The target is a transcriptional repressor from Paenibacillus, or possibly one domain of it.

Target sequence: MDSRMEQALTKLKATGVRMTPQRHAILAYLLNTMTHPTADEIYKALAPRYPSMSVATVYNNLKVYIELGLVREMTYGDHSSRFDADMSDHYHALCEECGKLVDFAYKPLNDLEITAGVETGFLIKSHRVEVYGLCTDCAAVRQV

Starting nanobody, numbered sequentially along its chain: EVQLVESGGGLVQAGGSLRLSCVASGITISNDAMAWYRQPPGNERDWVATIVGGETYYADSVKGRFTVSRDNAKNTLYLQMNSLEPEDTATYYCWDWDSDIWGQGTLVTVSS

None of these binders has been made or assayed, so every structure and binding effect is a prediction.

The first design is T50->K + Y57->F + A59->V. In the starting nanobody's CDR2, T50 hydrogen-bonds to target H24, Y57 hydrogen-bonds to target Y50 and the P21 backbone, and A59 grazes target D2. Predicted affinity is much lower, and no reliable pose emerges. Losing both hydroxyl groups may be responsible.

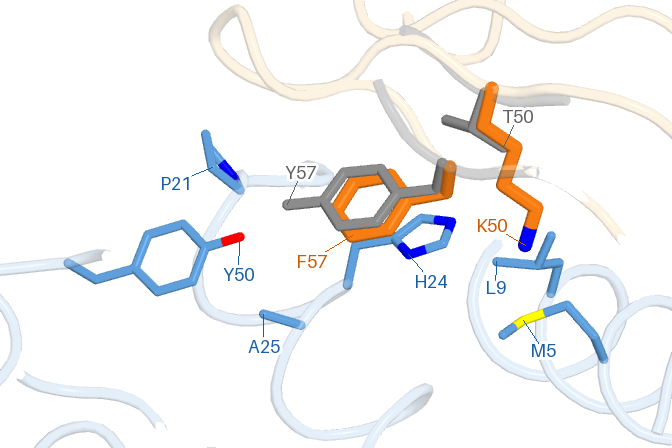
Y57->F and T50->K on the earlier pose near target P21, H24 and Y50, with old side chains gray, new ones orange and target residues blue. Each close-up shows one of several predicted models, with close polar atoms joined by dashes; only those that persist from model to model count as bonds in the text.

T50->D + G53->N again replaces the threonine against target H24, along with a glycine that brushes target P21. Predicted affinity is lower, with the placement uncertain. Aspartate may be costly to bury near target L9.

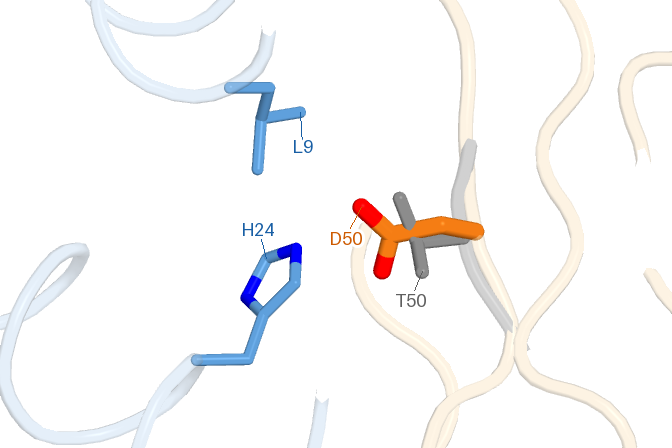
T50->D on the earlier pose, beside target L9 and H24.

A33->Y + T50->S + W97->F spans all three CDRs. A33 rests on target M19 and T50 on target H24, while W97 lies against target L9, L12, K13 and M19 and hydrogen-bonds to the V17 backbone. Predicted affinity falls sharply, and the binder finds no convincing position. Phenylalanine lacks tryptophan's breadth and ring NH, one plausible cause.

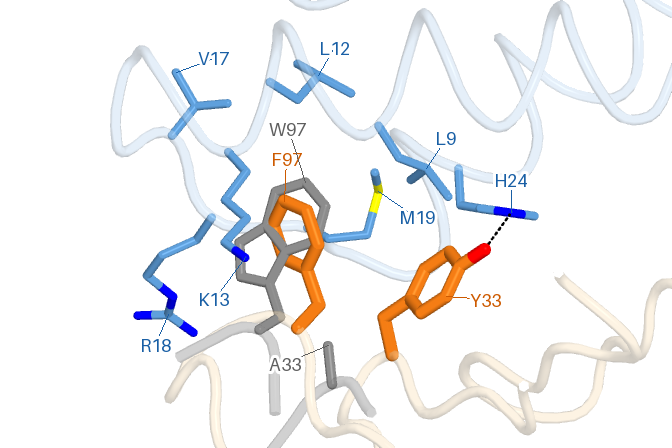
W97->F and A33->Y amid target L9, L12, K13, V17 and M19.

In A33->S + V52->A + G53->K, the outgoing residues touch target M19, the M19–P21 loop stretch and, lightly, P21, respectively. The design has far lower predicted affinity and no dependable pose. Shortening V52 probably sacrifices nonpolar packing.

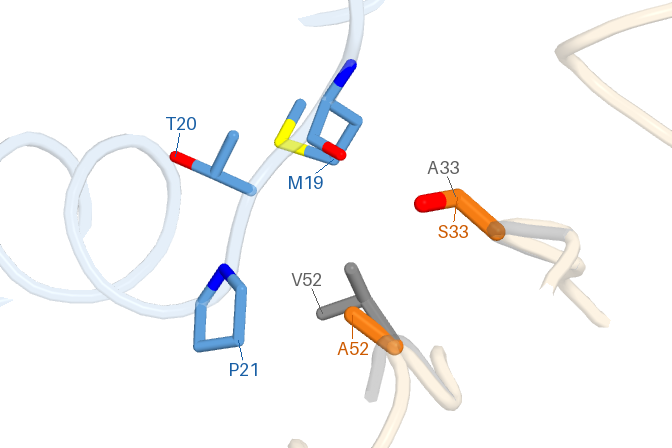
V52->A and A33->S on the earlier pose, by target M19, T20 and P21.

A33->I + V52->A + W95->Y alters two neighbors of target M19 and the CDR3 tryptophan lying on target K13. Again predicted affinity is much lower and the complex unresolved. Extra bulk at binder position 33 seems not to compensate for the two smaller side chains.

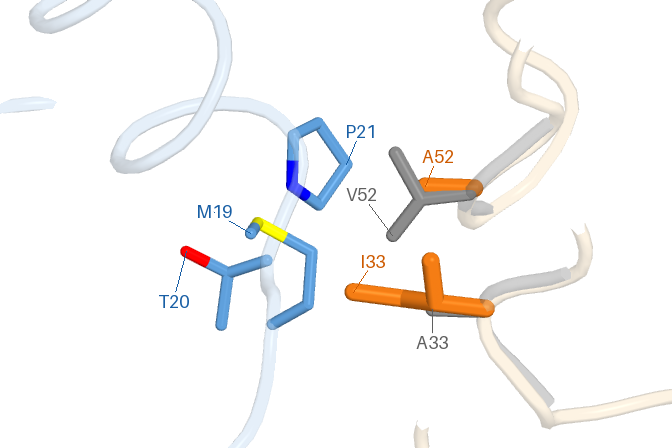
V52->A and A33->I on the earlier pose, facing target M19, T20 and P21.

T50->P + V52->F + Y57->R replaces the CDR2 residues covering target M19–P21, H24 and A25. A steep drop in predicted affinity follows, without a trustworthy pose. Proline may distort the binder's strand, and phenylalanine may crowd the target loop.

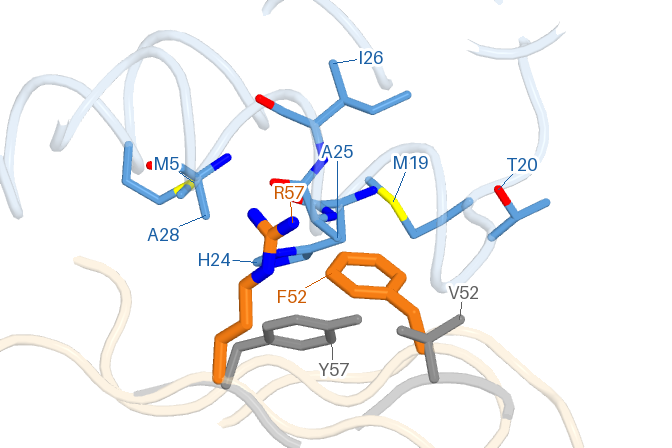
Y57->R and V52->F on the earlier pose, near target M19, T20, H24 and A25.

A33->P + E55->P removes the alanine on target M19 and a glutamate that touches target P21 and Y50 and forms a salt bridge with R49. Predicted affinity is far lower, and the binding mode is unclear. The prolines could strain both loops.

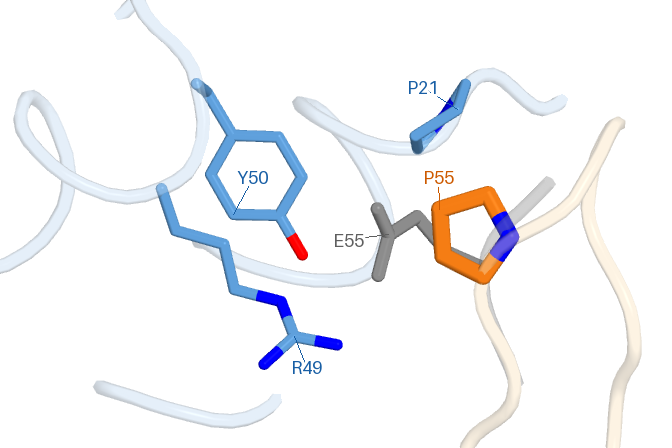
E55->P on the earlier pose, opposite target P21, R49 and Y50.

V52->I + E55->W changes the valine on target M19–P21 and the same salt-bridging glutamate. Predicted affinity is much higher, and this design displaces the starting nanobody as the incumbent. The pose shifts: I52 packs against target L9 and H24, W55 also meets H24, and framework residues Y37 and W47 hydrogen-bond to target E6. Greater nonpolar burial may outweigh the lost salt bridge, though neither replacement can be credited alone.

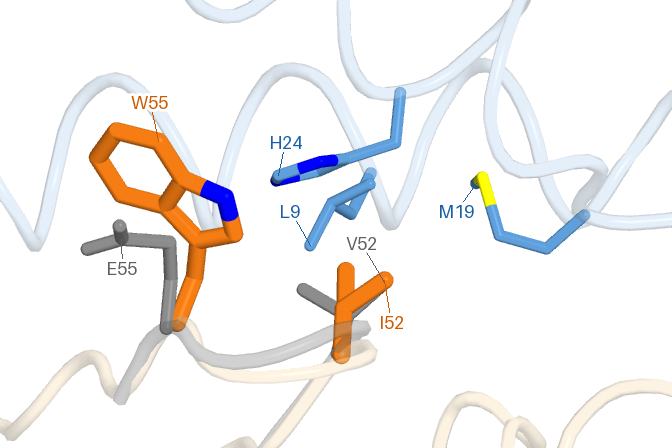
V52->I and E55->W near target L9, M19 and H24, with the old binder laid onto the new pose.

Y57->W + D98->Y + D100->R comes next. In the incumbent, Y57 touches target D2 and M5 and hydrogen-bonds to H24; D98 pairs with target R18 and bonds to the M19 backbone; D100 skims target K13. Predicted affinity is much lower, with no credible pose. Removing two acids near basic target residues, and adding an arginine, probably spoils the charge match.

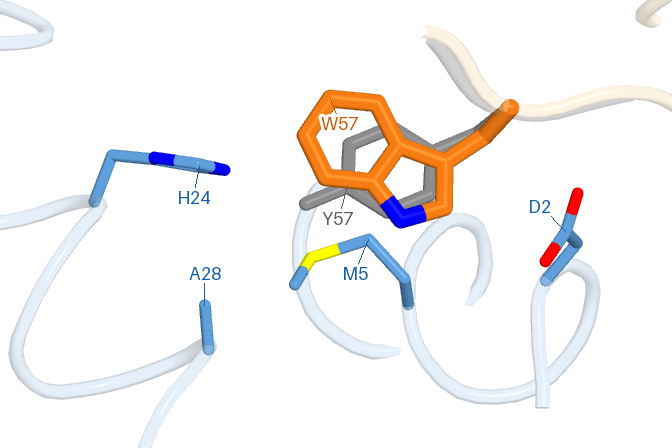
Y57->W on the earlier pose, among target D2, M5, H24 and A28.

M34->I + W55->D replaces a CDR1 residue with no stable target contact and the tryptophan on target H24. The result is far lower predicted affinity and an undetermined pose. Losing the ring may matter in this setting, as may disturbing the nanobody's core at M34.

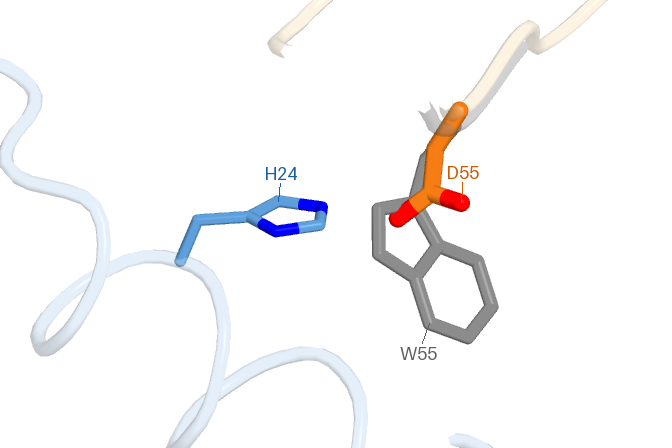
W55->D on the earlier pose, next to target H24.

I52->V + W55->D + W97->F shrinks the binder's contacts with target L9 and H24 and with the patch from L12 to M19. Predicted affinity drops heavily, and no pose is well supported. Too much nonpolar surface is probably lost at once.

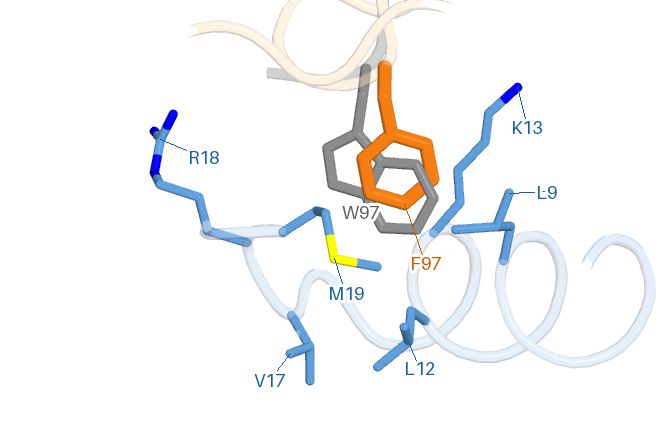
W97->F beside target L9, L12, K13, V17 and M19.

S30->E + W55->D + Y57->W changes a CDR1 serine with no lasting target contact, the tryptophan on target H24, and the tyrosine on target D2, M5 and H24. Predicted affinity is higher, making this the incumbent, with I52 retained. The pose shifts again. D55 forms a salt bridge with target R49 and a hydrogen bond with target Y50, W57 covers target P21, H24 and A25, and T50 regains its bond to H24. E30 makes no steady contact. W55->D and Y57->W each appeared in losing designs, so they may work as a pair, one ring taking over the packing on H24 while the acid reaches R49.

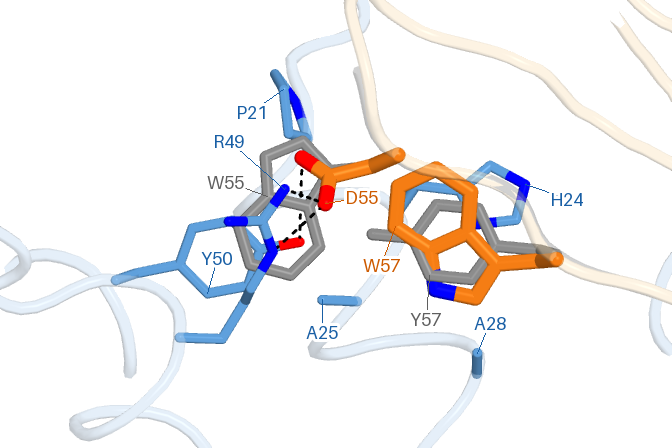
Y57->W and W55->D by target P21, H24, A25, R49 and Y50, with the old binder laid onto the new pose.

I52->L + G54->R + D100->N starts from this incumbent, where I52 contacts target M19, P21 and H24, G54 just reaches target R49, and D100 rests on target K13. Predicted affinity is much lower. L52 trades target H24 for T20, R54 finds no stable partner, N100 still touches K13, and binder D60 leaves target M1. These modest changes hardly explain the loss, though a more positive binder may suit R49 and K13 poorly.

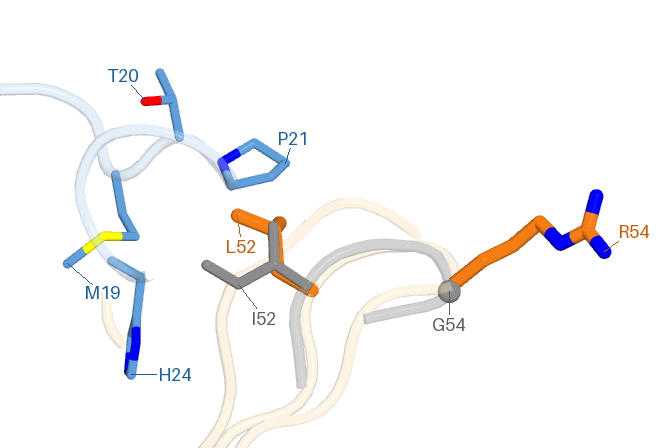
I52->L and G54->R near target M19, T20, P21 and H24.

W97->F + D100->Y replaces the tryptophan spanning target L9, L12, K13 and M19 and the aspartate on K13. Far lower predicted affinity accompanies an unsettled pose. Every design with F97 fares badly, which suggests the larger ring matters, although that replacement never appears alone.

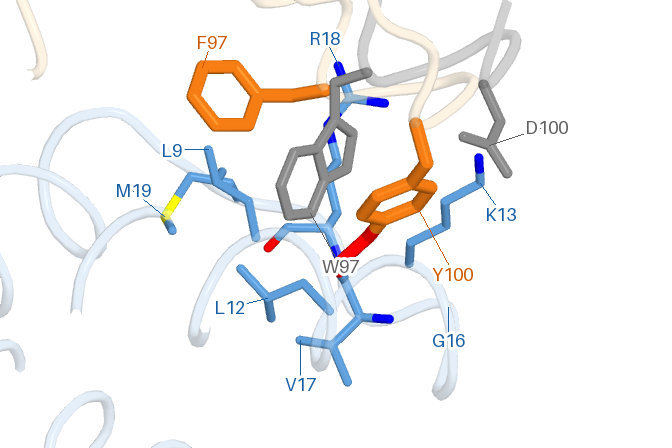
W97->F and D100->Y around target L9, L12, K13, V17 and M19.

T50->F + I52->V + G54->A alters the hydrogen-bond partner of target H24, the isoleucine on target M19, P21 and H24, and the glycine near target R49. Predicted affinity is again much lower. F50 packs on target L9 and H24 without the hydrogen bond, V52 loses target M19, and A54 has no steady contact. W57 slides from target P21 toward M5 and A28, and D55 stops packing on target Y50. The bulky F50 may push CDR2 out of place.

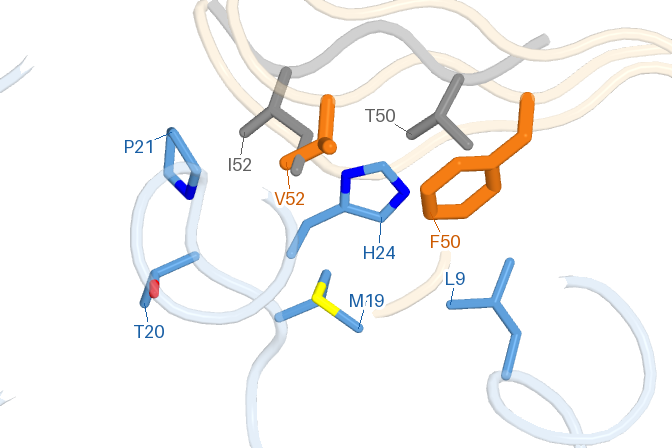
I52->V and T50->F against target L9, M19, P21 and H24.

The best design overall carries S30->E + V52->I + E55->D + Y57->W. Its predicted affinity is much higher than the starting nanobody's, and its modelled interface is moderately confident.

Final sequence: EVQLVESGGGLVQAGGSLRLSCVASGITIENDAMAWYRQPPGNERDWVATIIGGDTWYADSVKGRFTVSRDNAKNTLYLQMNSLEPEDTATYYCWDWDSDIWGQGTLVTVSS

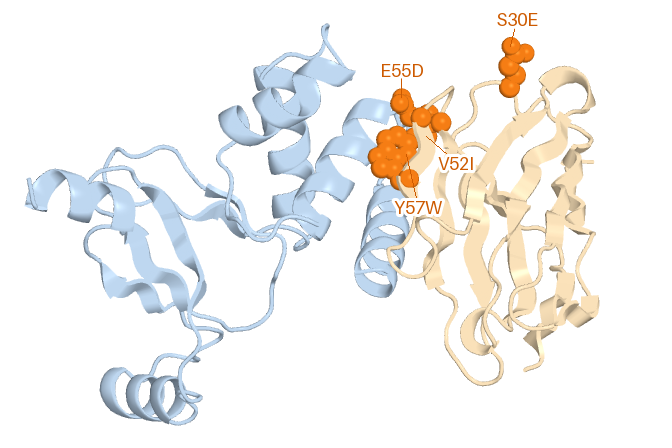
The final complex, with the target pale blue, the binder pale orange and side chains that differ from the start as orange spheres.

The predictions favor a binder that covers the target's nonpolar surface and meets its basic residues with acids. In CDR3, that means W97 across target L9, L12, K13 and M19, bonded to the V17 backbone, with W95 and D100 against K13. In CDR2, it means a compact hydrogen-bonding T50 at target H24, isoleucine at 52 on target M19, P21 and H24, and D55 at target R49 and Y50, together with W57 over target P21, H24 and A25. A small A33 sits on target M19, while framework Y37 and W47 lie along the target's first helix. The predictions disfavor prolines in these loops, added positive charge, a smaller ring at binder position 97, and the replacements tried at 33 and 50. Since every design combines replacements, these preferences for individual positions remain inferences.